Interviewer: An arginine on one of the target's helices is gripped by both chains of this antibody Fv. The target is the Thoeris protein ThsB TIR-like domain-containing protein from Actinomycetes.

Target sequence: MAKKVFLSFHYDGDVMRCQRIRNIGAIEEDREEVSAQKWETIKADGDQAIKNWIAKEMAGKDAVVVLVGGETASRKWVKHEIEKAWKDKVPLVGIRIHGMLDLNGNKGSYGEDPFSKVFDTDGKPLSTYIMLHNPSGPDSKAVYASIRDNFESWVGDAVKRSW

Starting design: VH: QVQLQQSGTELMRPGASVKISCKAFGYTFTAYFINWMKQRPGQGLDWIGYIYPKIGGSTNNRKFKGKATLTVDRSSSTAYMELSSLTSEDSAVYYCARAYPLSLTLDYWGQGTLVTVSA VL: DIVLTQSPTYLAVSLGQRATISCRASESDPGVVIKDLHWYQQKPGQPPKLLIYRISKLQSGIPARFSGSGSRTDFTLTINPVETDDVATYYCQQFFDLQVTFGSGTKLEIK

A model of the two together, with the target as the first chain:
């Protein structure tokens, strides 16, 4: 049975990696791809409008899956999405995707762990609790196949985690 | 109001090259892919390729590799497609269309550019 | 590469009746499903017009008598009821693994 997921990723750096992953049959991904005009309207209303949009899109999801490329950990809105999921007790899991090729045919950089940049109320980094998987493979196709074949298990394990 | 305006009809000889323009209006040019499609008279649509102006880079349909070259001019919000070594098989209407990067939903199309290649 | 085969190639439907157009995708890896499947209408001398995106989502400004459904490799465009304005050729389109493919086309006529 497909899991309803919110995919968190660095849009400019990883959009094509995300595109391939969202076609995995174990995923139900229904996040609206917002027009640039609508997005500019949301952004013009300030940070709270962006947070409200994220909350709406994240509502009712079984898990938040963070797709980690080279710059993912530095993205303000990726950090917010992690913080919101943690606060709302929405299961979190990370998957490194830098081994897949980008639009130009290049592998990405091994990025920082974005869960290490977010802290619980006791000051512990969320990387203490949240798995960040590093799929194996000699090339982009093999890395994708590893993600495809393990996705359901990785999300299922995250959903079962005790809070 | 979103609009893609293409350059006009091209009458060409075999062996020549032609460059077709697609000027974007009414939206953030760098936020969407620009795709190019070929349609011969009475036939279906062939995808040629797309280009993502924001980050650079393009992908072509393998059967158009070496035939079509995609470029953009960000300052004028214009996409270009150059067809090289023209033959009669290149006679078609060519469309540009913008696309959402994740879904490749082609929501706005140019009016089309007729290219006719004859000896 | 994914090939999209549409059926029927030609479809004649009486005014007010239901038209059903099929799009079938070739070659699907195990564990992968097509989710970015879109439908377009094209009238002679005009560019294609988007009707349905991502299988079942209705594009703004398109009448509710157009609907899309399907999963995995089998997709359907339904027009109900058919009106004279619907005489056109219909195409499905997919996007997977950085590649775009259009279906072979279905020409709808009023009988």
């Amino acid at each position: 049975m497909a899991k309803k997921v919110f995919l968190s990723f660095h849009y400019d750096g990883d959009v094509m990696r995300c595109q391939r992953i969202r076609n995995i049959g174990a995923i139900e991904e229904d996040r609206e791809e917002v027009s640039a005009q609508k997005w500019e309207t949301i952004k013009a209303d300030g940070d709270q409008a962006i947070k409200n949009w994220i909350a709406k899109e994240m509502a009712g999801k079984d898990a938040v899956v963070v797709l980690v490329g080279g710059e993912t950990a530095s993205r303000k809105w990726v950090k917010h999405e992690i913080e919101k999921a943690w606060k709302d007790k929405v299961p979190l899991v990370g998957i490194r995707i830098h081994g897949m090729l980008d639009l130009n045919g290049n592998k990405g950089s091994y990025g920082e762990d974005p869960f290490s940049k977010v802290f619980d109320t006791d000051g512990k980094p969320l990387s203490t609790y949240i798995m960040l998987h590093n799929p194996s493979g000699p090339d982009s196709k093999a890395v994708y196949a590893s993600i495809r074949d393990n996705f359901e298990s990785w999300v299922g394990d995250a959903v079962k985690r005790s809070w | 109001q979103v609009q893609l305006q293409q350059s006009g009809t091209e009458l060409m000889r075999p062996g020549a090259s032609v460059k077709i323009s697609c000027k974007a209006f009414g939206y953030t040019f760098t936020a969407y892919f620009i795709n190019w499609m070929k349609q011969r008279p009475g036939q279906g649509l062939d995808w040629i390729g797309y280009i993502y102006p924001k980050i650079g880079g393009s992908t072509n349909n393998r059967k158009f590799k070496g035939k079509a070259t995609l470029t953009v001019d960000r300052s004028s919000s214009t996409a270009y497609m150059e067809l090289s070594s023209l033959t009669s098989e290149d006679s078609a209407v060519y469309y540009c269309a913008r696309a959402y990067p994740l879904s490749l939903t082609l929501d706005y199309w140019g009016q089309g550019t007729l290219v006719t290649v004859s000896a | 590469d994914i090939v999209l085969t549409q059926s029927p190639t030609y479809l004649a439907v009486s005014l007010g009746q239901r038209a059903t157009i099929s799009c079938r995708a070739s070659e699907s890896d195990p564990g992968v499903v097509i989710k970015d499947l879109h439908w377009y209408q094209q009238k002679p001398g005009q560019p294609p017009k988007l009707l349905i995106y991502r299988i079942s989502k209705l594009q703004s400004g398109i009448p509710a008598r157009f609907s899309g459904s399907g999963s995995r490799t089998d997709f359907t465009l339904t027009i109900n009821p058919v009106e004279t304005d619907d005489v056109a050729t219909y195409y499905c389109q997919q996007f997977f693994d950085l590649q775009v493919t259009f279906g072979s086309g279905t020409k709808l006529e009023i009988k």

Designer: That is R22, which pairs with VL D36 and hydrogen-bonds to the backbone of VH L102. All structures and binding effects here are model predictions, not experimental findings. Numbering is sequential along each chain; binder residues carry VH or VL, and unprefixed ones are the target's.

Interviewer: VH K54 forms a salt bridge with D12. What's the effect of VH K54R on binding?

Designer: Neutral, as predicted. Arginine makes the same bridge, so either positive side chain seems to serve.

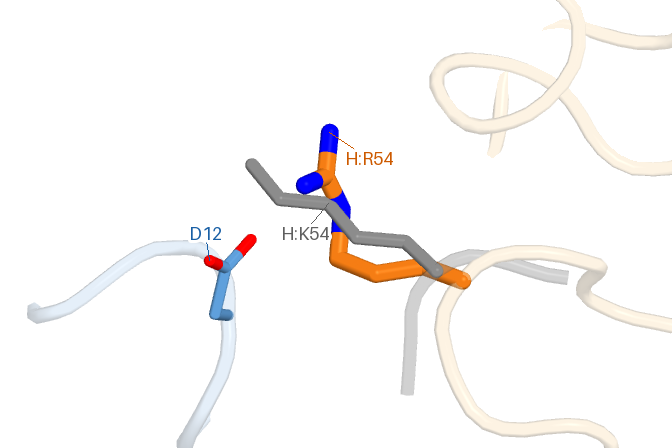
VH K54R beside D12, with the old side chain gray, the new one orange and target residues blue. In every panel, a dashed line is a polar contact in that particular model; the discussion ignores those that don't recur across predictions.

Interviewer: VL V32 rests against N23 and R148. True or false: VL V32Q would cost some binding.

Designer: False; predicted binding is retained. Glutamine instead packs and hydrogen-bonds with Y144, apparently an even trade.

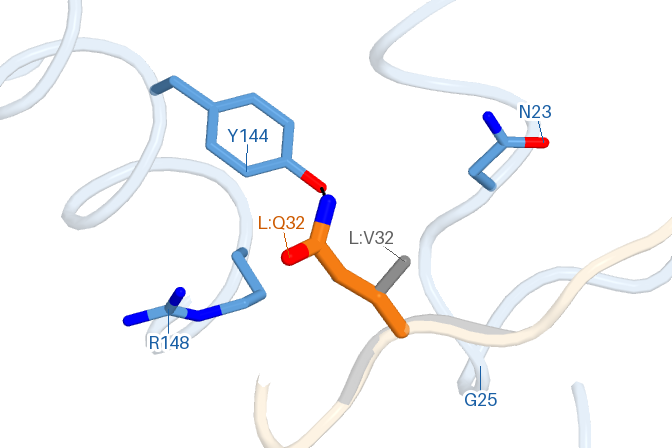
VL V32Q with N23, G25, Y144 and R148.

Interviewer: VL I34 only grazes N23. Is binding gained or reduced with VL I34V?

Designer: Neither, in the model. The shorter valine makes no lasting contact, but there was probably little to lose.

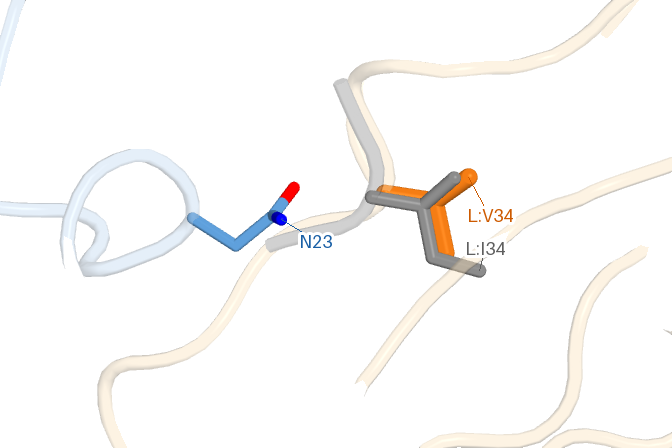
VL I34V near N23.

Interviewer: VH G57 skims L103 and N104, while VL G31 bonds backbone to backbone with G25. Any benefit from VH G57S plus VL G31Q?

Designer: No predicted benefit, no harm. Serine meets L103 and hydrogen-bonds to N104; glutamine keeps the backbone bond and adds one to R148. Exposed hydrogen bonds may do little more than replace those with water.

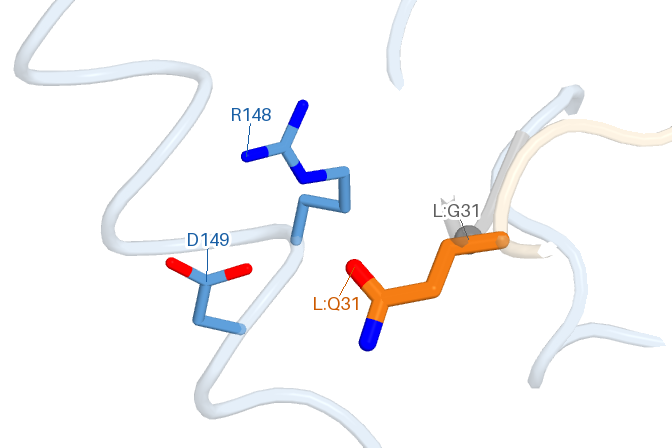
VL G31Q with R148 and D149.

Interviewer: VH Y32 lies against A36 and hydrogen-bonds to its backbone; VL D97 brushes Q19 and R20. Do VH Y32N and VL D97S together make a weaker binder?

Designer: Not weaker, just equivalent in the predictions. Both new side chains make only glancing contact. A new hydrogen bond from VH R98 to Q37 may help offset the loss at A36.

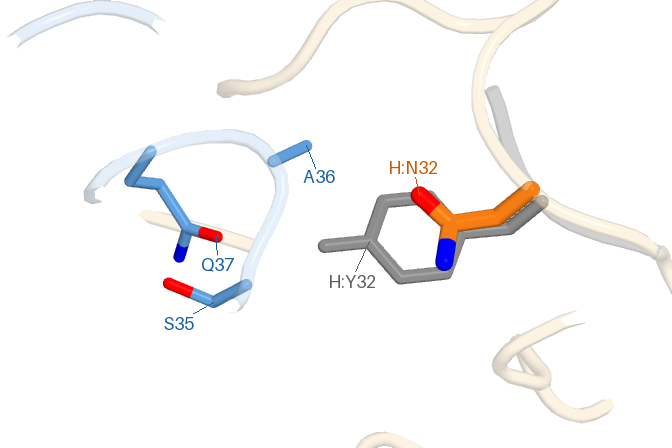
VH Y32N with S35, A36 and Q37.

Interviewer: VH Y100 sits against E33 and S35. If VH Y100M were built, would it beat the best design so far?

Designer: Most likely, yes, by the predictions, so it carries forward. Methionine keeps both contacts and reaches V34, while VH Y27 and VH Y32 pick up Q37. A flexible chain may fit this loop better than a rigid ring.

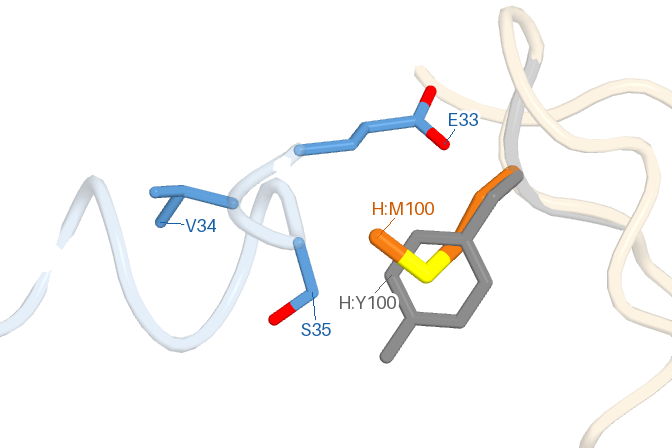
VH Y100M with E33, V34 and S35.

Interviewer: VL D97 still just skirts Q19 and R20. What's the effect of VL D97E?

Designer: Computed as neutral. The longer glutamate forms a salt bridge with R20, but those new Q37 contacts disappear, perhaps cancelling any gain.

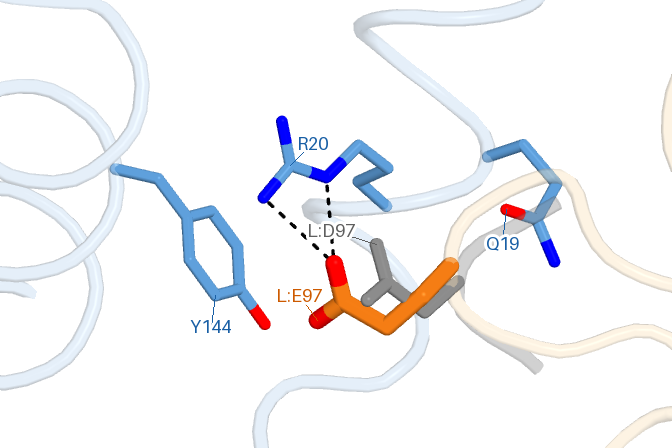
VL D97E with Q19, R20 and Y144.

Interviewer: VH I55 lightly touches L103 and N104. True or false: VH I55L would cost binding.

Designer: False; modelled binding holds. Leucine only grazes D12 and N104, so both isomers seem peripheral here.

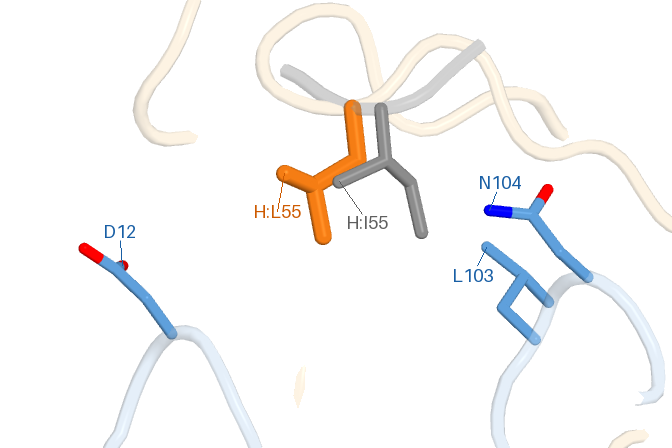
VH I55L with D12, L103 and N104.

Interviewer: VL F96 leans on N23. Is binding gained or reduced with VL F96S?

Designer: Neither; it's predicted to be unchanged. Serine scarcely reaches Q19 and N23, which suggests the ring is dispensable in this design.

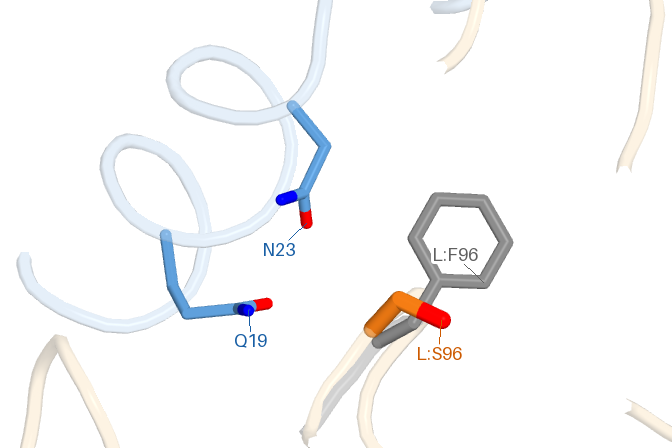
VL F96S with Q19 and N23.

Interviewer: VL G31 has its backbone bond to G25, and VL V32 touches N23 and R148. Any benefit from VL G31R with VL V32E?

Designer: Yes, a predicted benefit, and both join the best design so far. Arginine keeps the backbone bond, lies along R148 and pairs with D149. Glutamate pairs with R20, hydrogen-bonds to Y144 and also rests on R148. Earlier glutamines at these positions brought no gain, so complementary charges may be the reason, though neither substitution is tested alone.

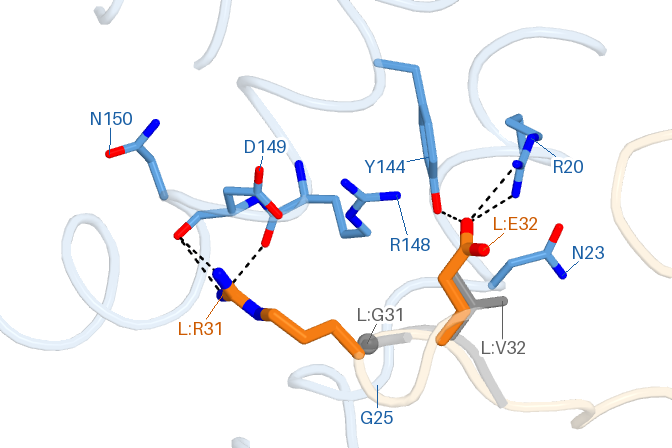
VL G31R and VL V32E with R20, G25, Y144, R148 and D149.

Interviewer: VH Y32 still holds A36 through packing and a hydrogen bond. Might you tell me whether VH Y32D weakens binding?

Designer: Not weaker; predicted stronger, in fact, and it is kept. Aspartate retains both A36 contacts, so the local picture doesn't explain the gain. Elsewhere, VL R54 and VL K57 form salt bridges with the target's E32, so a subtle shift in pose may contribute.

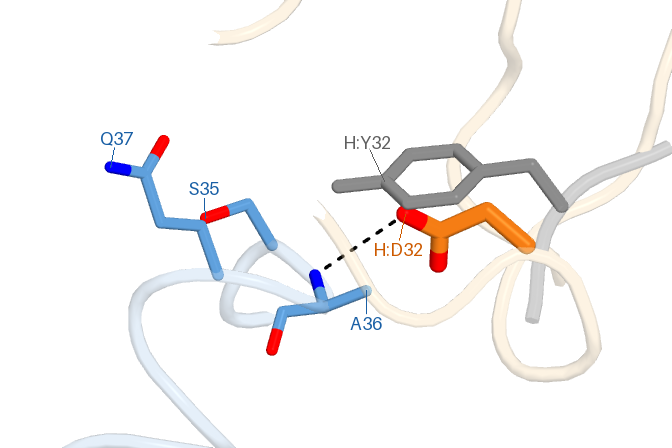
VH Y32D with S35, A36 and Q37.

Interviewer: VH F33 now rests on V15. Would VH F33Y beat the best design so far?

Designer: Probably not; it's computed to fall short. Tyrosine hydrogen-bonds to Q19 but gives up V15, and the bridges to the target's E32 vanish. The hydroxyl may draw the ring away from a useful nonpolar contact.

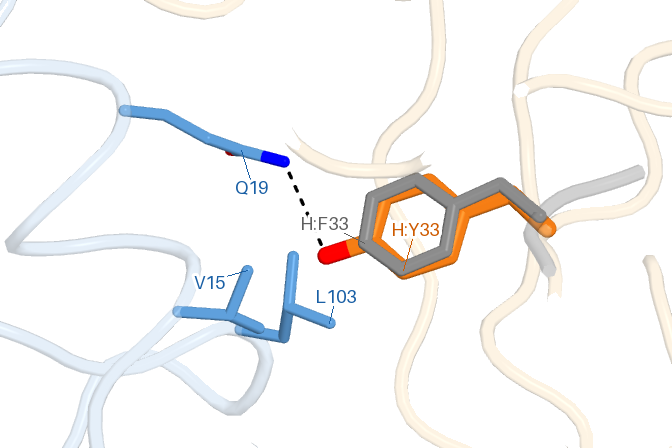
VH F33Y with V15, Q19 and L103.

Interviewer: VL F96 remains against N23. What does VL F96L do to binding?

Designer: Negative, in the model. Leucine still touches N23, though farther off VH F33 loses V15 and VH Y50 loses its bond to Q19. Since serine was tolerated in an earlier design, the local contacts don't explain this.

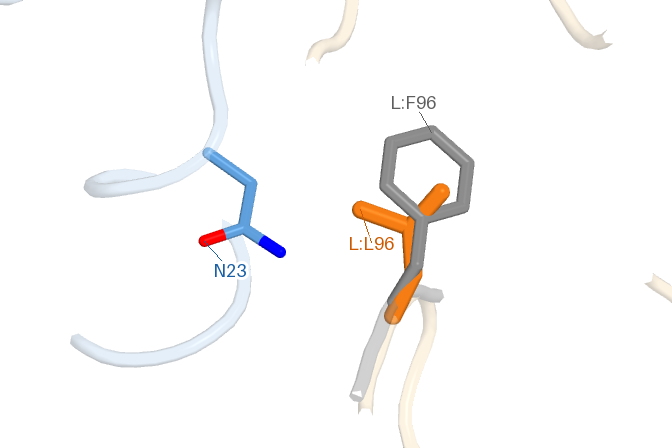
VL F96L beside N23.

Interviewer: VL R31 bonds to G25, lies along R148 and pairs with D149. True or false: VL R31P would cost binding.

Designer: True, predicted binding drops. Proline keeps no stable contact with the target. It has neither a charge nor a backbone NH, and it restricts the loop's shape; any of these could matter.

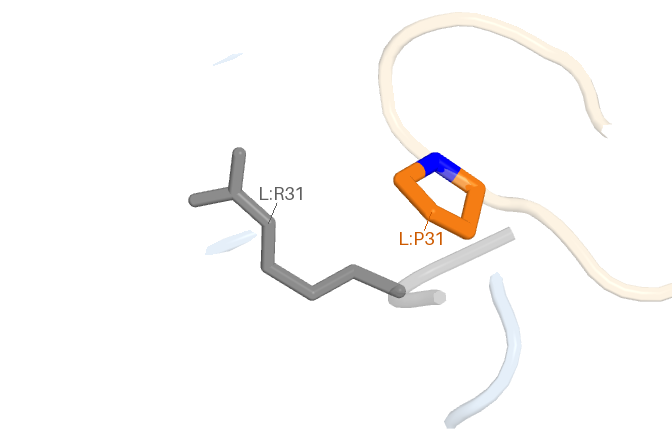
VL R31P, with the old binder overlaid on the new pose and no target residue near enough to draw.

Interviewer: VL R31 has those same contacts, and VL D97 now pairs with R20 and bonds to N23 through its backbone. Is binding gained or reduced with VL R31L plus VL D97Y?

Designer: Reduced, as modelled. Leucine keeps the G25 bond and rests on R148 and D149, while tyrosine only packs against R20. Both salt bridges are gone, a plausible cause, but the blame can't be assigned to either substitution.

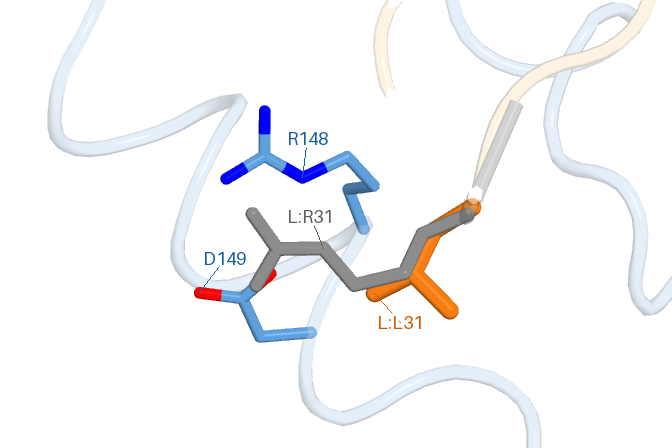
VL R31L with R148 and D149.

Interviewer: With VL D97 again holding R20 and N23, any benefit from VL D97G alone?

Designer: No benefit and no harm are predicted. Glycine loses R20 but keeps the backbone bond to N23. The salt bridge looks dispensable, perhaps because VL E32 also pairs with R20.

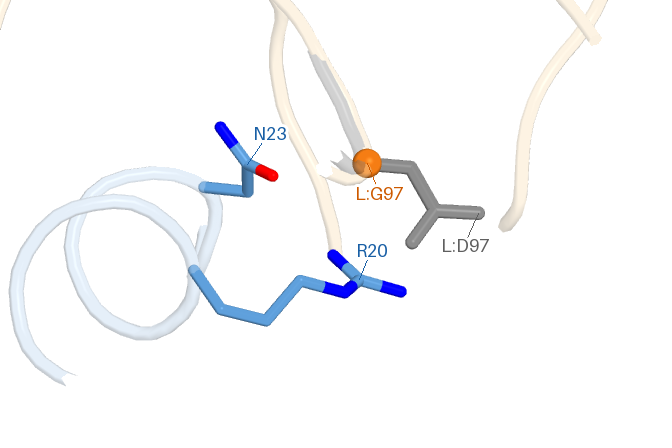
VL D97G with R20 and N23.

Interviewer: Which design is best overall?

Designer: The one combining VH Y32D, VH Y100M, VL G31R and VL V32E. It is predicted to bind far better than the start, with a confidently modelled interface.

Final design: VH: QVQLQQSGTELMRPGASVKISCKAFGYTFTADFINWMKQRPGQGLDWIGYIYPKIGGSTNNRKFKGKATLTVDRSSSTAYMELSSLTSEDSAVYYCARAMPLSLTLDYWGQGTLVTVSA VL: DIVLTQSPTYLAVSLGQRATISCRASESDPREVIKDLHWYQQKPGQPPKLLIYRISKLQSGIPARFSGSGSRTDFTLTINPVETDDVATYYCQQFFDLQVTFGSGTKLEIK

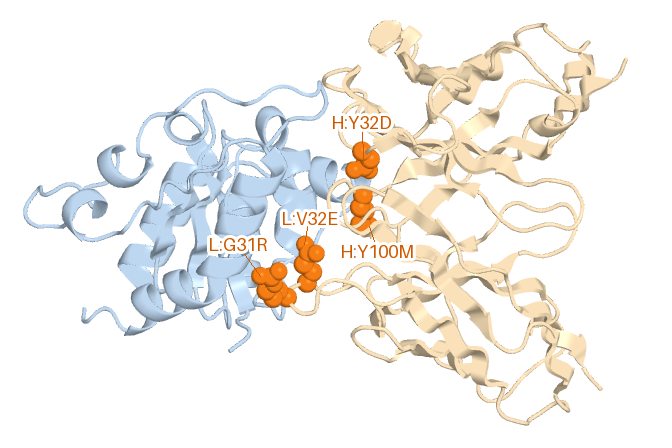
The whole final complex, with the target pale blue, the binder pale orange and side chains that differ from the start as orange spheres.

Interviewer: So what does this target want from a binder?

Designer: The predicted core, never varied here, has VH L102 nestled among F9, C18, R22 and E33, VH S103 bonding to E33, and acidic VL D36 pairing with R22.

Around it, the predictions favor matched charges: arginine at VL 31 for D149, glutamate at VL 32 for R20 and Y144, either lysine or arginine at VH 54 for D12, and basic VL R54 and VL K57 facing the target's E32. They also favor flexible methionine at VH 100, aspartate at VH 32 by A36, and phenylalanine at VH 33 against V15.

VL 34, VH 55 and VL 97 tolerate some change, and extra polar contacts at the rim are no guarantee of a predicted gain. The predictions argue against tyrosine at VH 33, leucine at VL 96, proline at VL 31, and replacing the charges at VL 31 and VL 97 together with hydrophobic side chains.